Interviewer: How does a small protein grip a site that combines a strand edge, whose backbone needs hydrogen-bond partners, with greasy side chains set among charged ones? The target is a Streptomyces dehydratase, and the design is a 72-residue minibinder.

Target sequence: MTSPVLAAAQPVGESGPDARTGRWTARFSVSVAADEPVFAGHYPHLPIFPGVCVLECARSAAEAAPPPEAGPLRLAAVESGRFLAAVRPGEVLDIEVTWIPREDGWRCNAKVATAGGPAASARFHYRQGADT

Starting binder: QSPFSRIFQVLLKLVDPFEGKSEDVNVVKKIKETEDDNETTREYLVEADGHRFFIRISQKDGVITLKARPLD

The predicted pose of the binder on its target:
């Protein structure tokens, strides 16, 4: 089995250092189509895009725009994933990722919103190279 | 392959009552289950694709929080 989500994160604008903080940031848009496979089981009369699937969208976005100086990275942990609001078919996720250097790799913070407001957030820990 | 290649499918099966069981994904042990006035926490040891993971799922004030990391 692979990702439960078919939708792809599409970049919005260019990735680059935030003007205020210097941290590497990027934005993405994900269209949640009604034909996503998870909707067959979630819920025929009230379709809801599961929060774990929103988190997968955030992971995919993060890995599409890592800091250029980082080199190869591996996801080592989901430090925190928070599910704040339901996401429905037809909604568009606005995902902003911010990368922060750490002694043992990188932290990526993701914030996910829809037109209705904040929907999820995540904090990922990445390590350089393979973990032996 | 990364041990995280399937982690979100695993998480979906743990938190979704309508997902069927998979023989590839096994809850090895329920490490912790606590509940107080406004917070629940469940911690699991899970095995999938030959990899073991620590998973914590908590809920407070309607917000679900998740942590997941590989153990080996």
């Amino acid at each position: 089995m692979t990702s439960p989500v078919l939708a792809a994160a599409q970049p919005v604008g260019e990735s680059g250092p935030d003007a205020r903080t210097g941290r590497w940031t990027a934005r993405f848009s994900v269209s949640v189509a009604a034909d996503e496979p998870v909707f067959a089981g979630h819920y025929p009369h009230l379709p809801i895009f599961p929060g774990v699937c929103v988190l997968e969208c955030a992971r995919s976005a993060a890995e599409a725009a890592p800091p250029p100086e980082a080199g190869p990275l591996r996801l080592a942990a989901v430090e925190s994933g928070r599910f704040l609001a339901a996401v429905r078919p037809g909604e568009v996720l606005d995902i902003e990722v911010t990368w922060i250097p750490r002694e043992d790799g990188w932290r990526c913070n993701a914030k996910v919103a829809t037109a209705g407001g904040p929907a999820a957030s995540a904090r990922f820990h990445y390590r350089q190279g393979a973990d032996t | 392959q990364s041990p995280f290649s399937r982690i979100f499918q695993v998480l979906l099966k743990l938190v979704d009552p309508f997902e069927g069981k998979s023989e590839d994904v096994n809850v090895v042990k329920k490490i912790k289950e606590t509940e107080d006035d406004n917070e629940t926490t469940r911690e699991y040891l899970v095995e999938a694709d030959g990899h073991r993971f620590f998973i914590r799922i908590s809920q407070k004030d309607g917000v679900i929080t998740l942590k997941a990391r590989p153990l080996d």

Designer: The binder pairs its fourth strand with that edge and lays its first helix on the neighboring surface. All structures and changes in binding here are computed, and none is confirmed by measurement. Each mutant is compared with the parent sequence, the best design so far.

Interviewer: Does R6F+F18H damage binding?

Designer: It doesn't; predicted binding is stable, so the parent stays. In the helix, Phe6 rests on target Met1 as arginine does. His18 gives up phenylalanine's packing against target Tyr43 and only grazes Gly41.

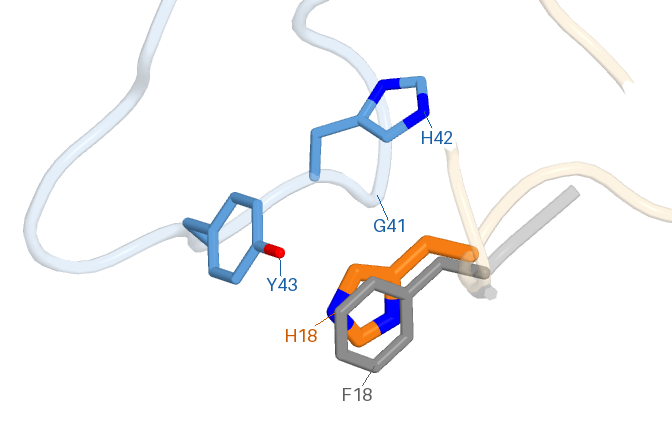
F18H, with the old side chain gray, the new one orange, and target Gly41, His42 and Tyr43 blue. Throughout, dashed lines are the polar contacts of just the one model drawn; a bond that most other predictions lack is treated as absent in the text.

Interviewer: Would Q9N+V63D raise or lower binding?

Designer: Neither, by prediction. The parent's helix residue Gln9 hydrogen-bonds to target Thr2's backbone, and its strand residue Val63 meets target Leu84. Neither replacement can be placed reliably, and neither is kept.

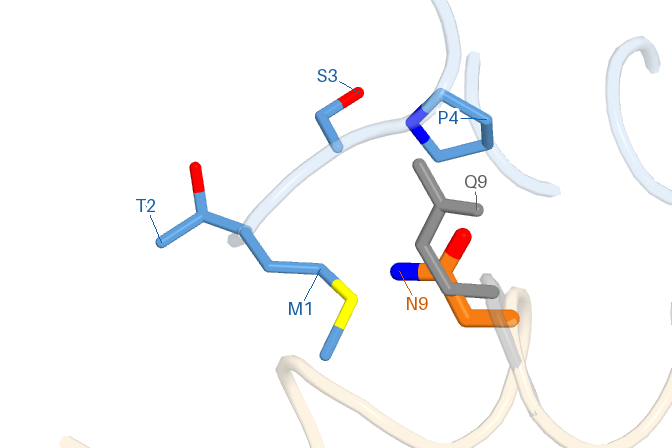
Q9N with target Met1, Thr2, Ser3 and Pro4.

Interviewer: Any penalty from G62R+K67N?

Designer: None is predicted, and no bonus either, so the parent stands. Its loop residue Gly62 skims target Phe83, and Lys67, on the pairing strand, lies against target Glu79. Where the new side chains sit is uncertain.

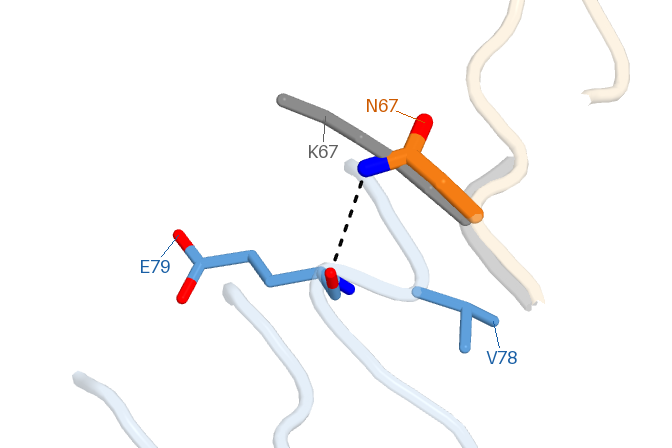
K67N with target Val78 and Glu79.

Interviewer: Should I expect R6K+L12M+R69K to boost binding?

Designer: No, expect no change. Binder Arg6, Leu12 and Arg69 touch target Met1, Pro50 and Ala77, respectively. The swaps preserve charge or greasiness, which may explain the tolerance, although their geometry is unclear. None carries forward.

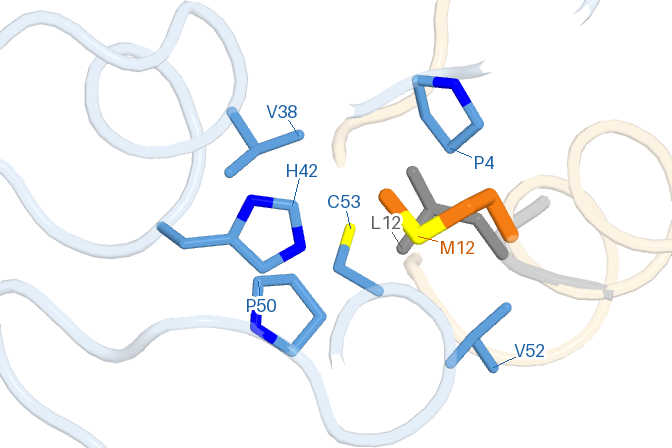
L12M with target Val38, His42, Pro50 and Val52.

Interviewer: Assess whether E19K damages binding.

Designer: It doesn't; modelled binding holds, and the parent remains. Helix residue Glu19 leans on target His42, while lysine finds no lasting partner, so that contact seems dispensable.

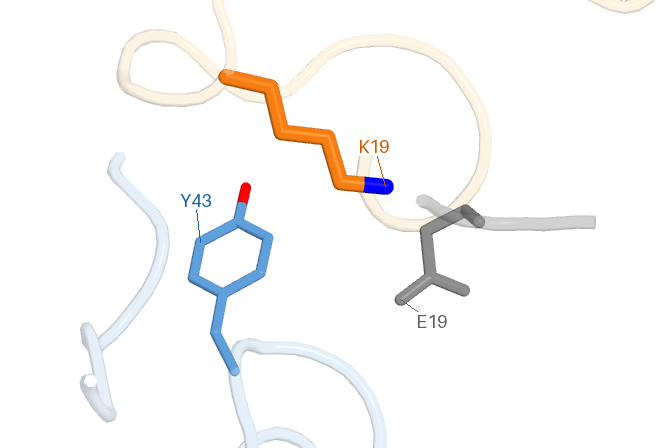
E19K with target Tyr43, the old binder overlaid on the new pose.

Interviewer: Relative to the parent sequence, would P17H raise or lower binding?

Designer: Raise it, the prediction says, making this the new parent. Neither residue at this helix position keeps contact with the target, but the binder shifts: its Phe4 leaves target Leu75, Ala76 and Ala77 for Met1, Thr2 and Ser3. Removing proline may relax the helix, but the contacts don't explain the gain.

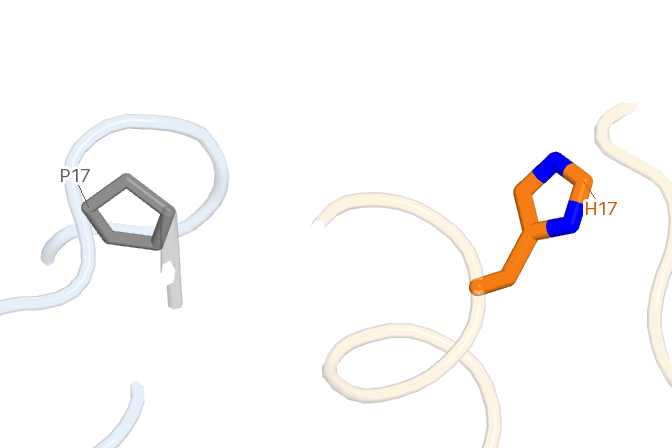
P17H, the old binder overlaid on the new pose, with no target residue near enough to draw.

Interviewer: Any penalty from Q9D?

Designer: None; it's a predicted bonus, and it is kept. In this parent, Gln9 only brushes target Met1, and Asp9 is similarly loose against Thr2 and Pro4. The pose shifts again, returning binder Phe4 to target Leu75 and Ala76, while binder Ser2 gains a backbone hydrogen bond to target Asp131. The benefit may come from that reseating.

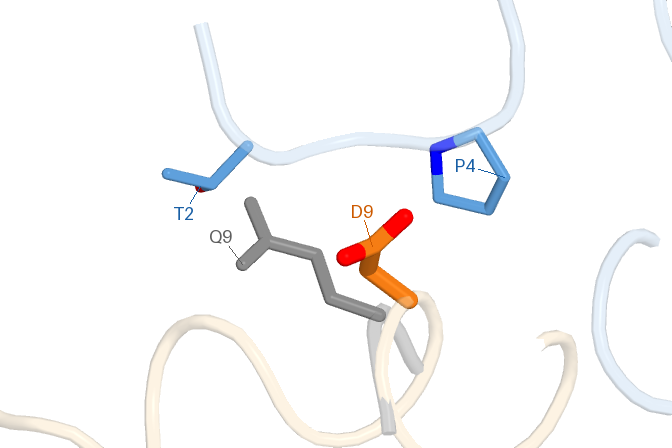
Q9D with target Thr2 and Pro4, the old binder overlaid on the new pose.

Interviewer: Should I expect a boost from V63I?

Designer: No, expect no change. Both side chains merely graze target Arg82, Phe83 and Leu84, so the extra carbon apparently has little to grip. Valine stays.

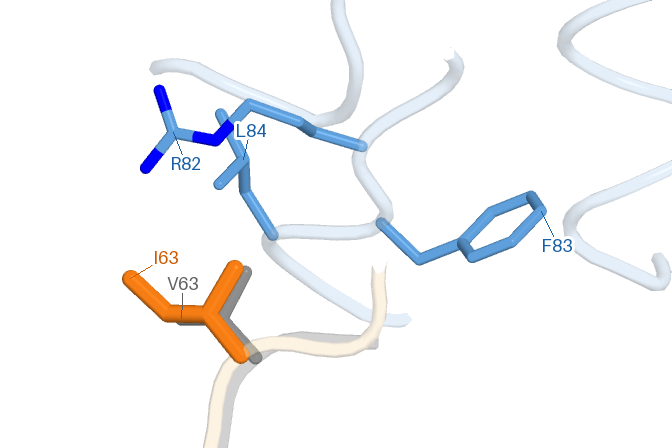
V63I with target Arg82, Phe83 and Leu84.

Interviewer: Does S5Q+E19K+I64V damage binding?

Designer: It does; predicted binding suffers badly, and the mutant is dropped. Helix residue Ser5 has a backbone hydrogen bond to target Arg59, whereas Gln5 just brushes Met1. Lys19 retains the bond Glu19 now makes to target Tyr43. On the strand, Val64 still pairs with target Phe83 and adds contact with Ile48. Elsewhere, binder Ser2, Phe4 and Arg6 lose target Asp131, Ala77 and Thr2, respectively. The start of the helix may be loosened, but no single mutation can be blamed.

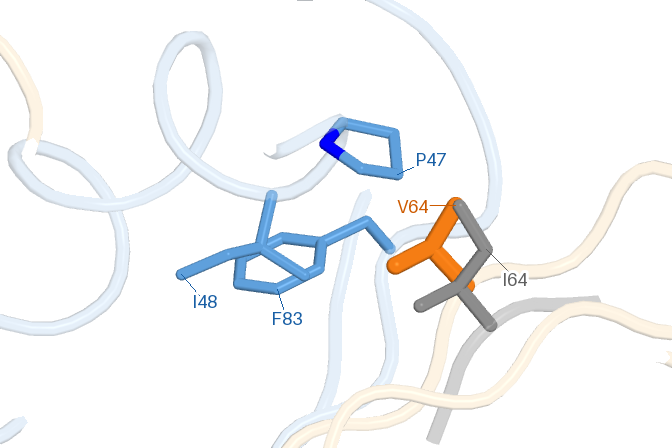
I64V with target Pro47, Ile48 and Phe83.

Interviewer: Would L66Y raise or lower binding?

Designer: Lower it sharply, by prediction, so leucine stays. Strand residue Leu66 nestles against target Gly81 and Phe83. Tyrosine keeps the backbone bond to Gly81 but reaches target Val52 and Leu55 instead, while binder Ser2, Arg6 and Leu12 lose target Asp131, Thr2 and Val38. The larger, polar-tipped ring plausibly crowds the binder's helix.

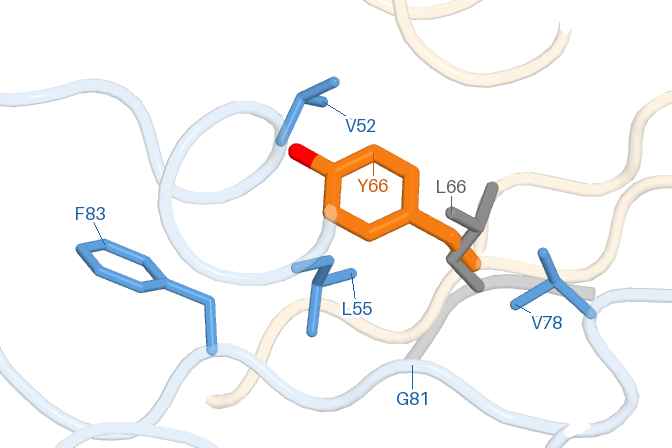
L66Y with target Val52, Leu55, Val78, Gly81 and Phe83.

Interviewer: Any penalty from T65V+P70L?

Designer: None; it's a computed bonus, and both join the parent sequence. Val65 packs against target Arg82, which threonine only skims. Leu70 turns proline's glancing contact with target Ala76 into a backbone hydrogen bond. Proline lacks an amide hydrogen, so replacing it may extend the strand pairing, though neither mutation is isolated. Binder Val15 also gains target Val52 and Phe83, while binder Phe8 trades target Leu55 and Val78 for Pro4.

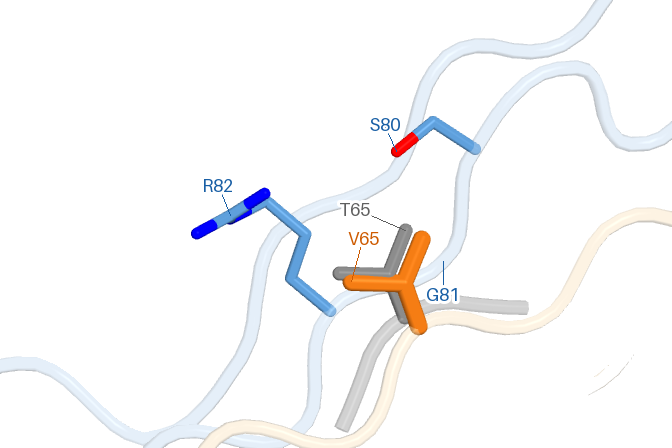
T65V with target Ser80, Gly81 and Arg82.

Interviewer: Should I expect F4W+I64T to boost binding?

Designer: No, expect no change, and the parent stands. Trp4 keeps phenylalanine's contacts with target Leu75 through Ala77, adds Val78, and hydrogen-bonds to Leu75's backbone, as an indole NH can. Thr64, like isoleucine, pairs with and touches target Phe83. The mutations could be neutral or could cancel.

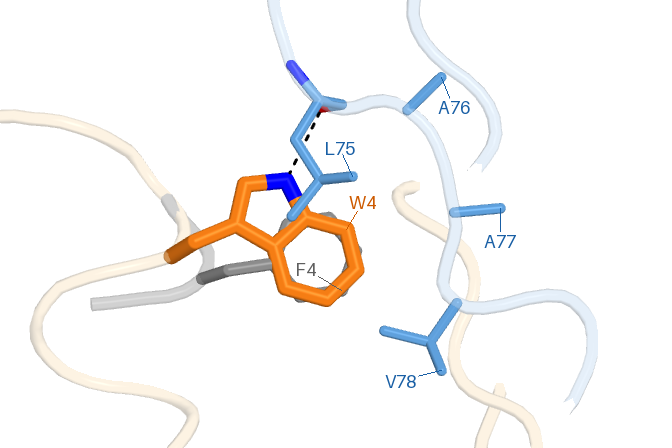
F4W with target Leu75, Ala76, Ala77 and Val78.

Interviewer: Assess whether Q1S+F4W+R52F damages binding.

Designer: It doesn't; predicted binding improves, and all three are kept. Trp4 makes the same added contacts, and binder Phe8 moves from target Val52 to Leu55. At the binder's tip, Ser1 grazes target Met1 where glutamine grazes Asp131. Position 52, on the binder's third strand, has no steady target contact either way. Tryptophan is the likeliest contributor, but it never appears alone.

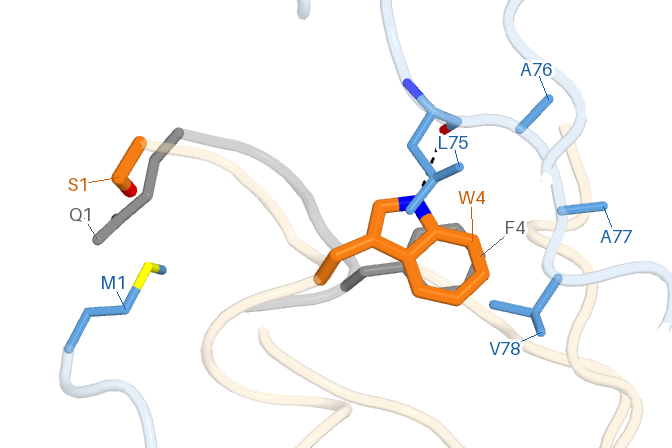
F4W and Q1S with target Met1 and Leu75 through Val78.

Interviewer: Would L12M alone raise or lower binding?

Designer: Neither; modelled binding is about level, so leucine remains. Methionine keeps the helix's contacts with target His42, Pro50 and Val52 and adds Val38, suggesting that either greasy chain serves.

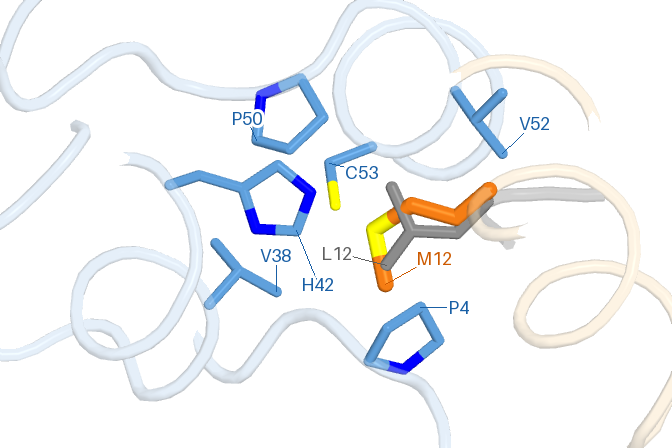
L12M with target Val38, His42, Pro50 and Val52.

Interviewer: Any penalty from D36K?

Designer: None is predicted, nor any bonus, so it isn't adopted. Neither residue at this position in the binder's first strand engages the target, which probably explains why reversing the charge matters little.

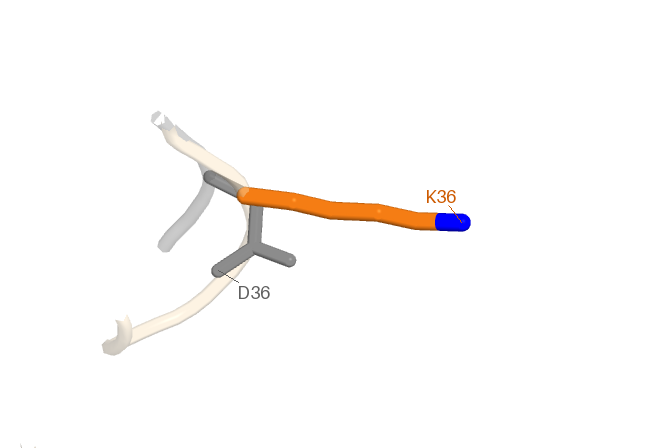
D36K, with no target residue near enough to draw.

Interviewer: Should I expect I64T alone to boost binding?

Designer: No, expect a decline; isoleucine stays. Both residues pair with and pack against target Phe83, so the contacts alone don't explain it. A hydroxyl probably suits that aromatic surface less well than hydrocarbon does. This also suggests that I64T masks a benefit from tryptophan in F4W+I64T.

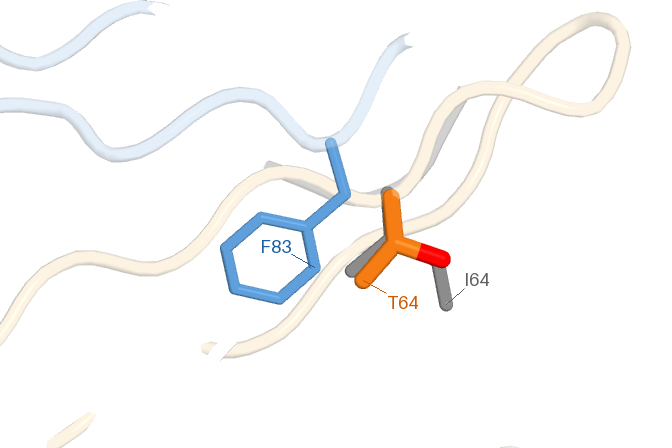
I64T with target Phe83.

Interviewer: Which design comes out best?

Designer: The one carrying Q1S+F4W+Q9D+P17H+R52F+T65V+P70L. It is predicted to bind far better than the start, with a confidently modelled interface.

Final binder: SSPWSRIFDVLLKLVDHFEGKSEDVNVVKKIKETEDDNETTREYLVEADGHFFFIRISQKDGVIVLKARLLD

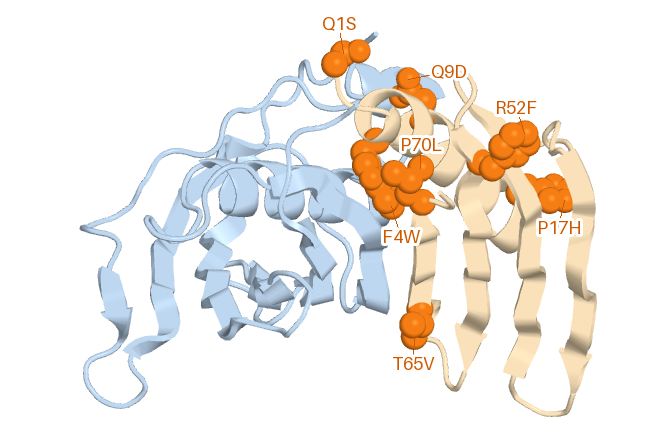
The final complex, target pale blue and binder pale orange, with side chains that differ from the start as orange spheres.

Interviewer: What does this target want from a binder?

Designer: The predictions favor a long paired strand, with binder Ile64, Leu66, Ala68 and Leu70 bonding to the backbones of target Phe83, Gly81, Val78 and Ala76. They prefer isoleucine to threonine at 64, strongly prefer leucine to tyrosine at 66, and favor Val65 together with Leu70. Binder Lys67 and Asp72 add salt bridges to target Glu79 and Arg127.

On the helix, the favored design has a large aromatic at 4, where tryptophan can both cover target Leu75 through Val78 and donate a hydrogen bond. Greasy residues at 8, 11, 12 and 15 cover the surface around target Pro50, Val52 and Leu55, and binder Asp16 bonds to target His42. Binder Asp9 and His17 are favored despite little or no contact, perhaps for how they seat the helix. The predictions argue against polarity at 64, a bulky ring at 66 and the S5Q+E19K+I64V combination, and show little to gain from reversing the charge at 19 or 36.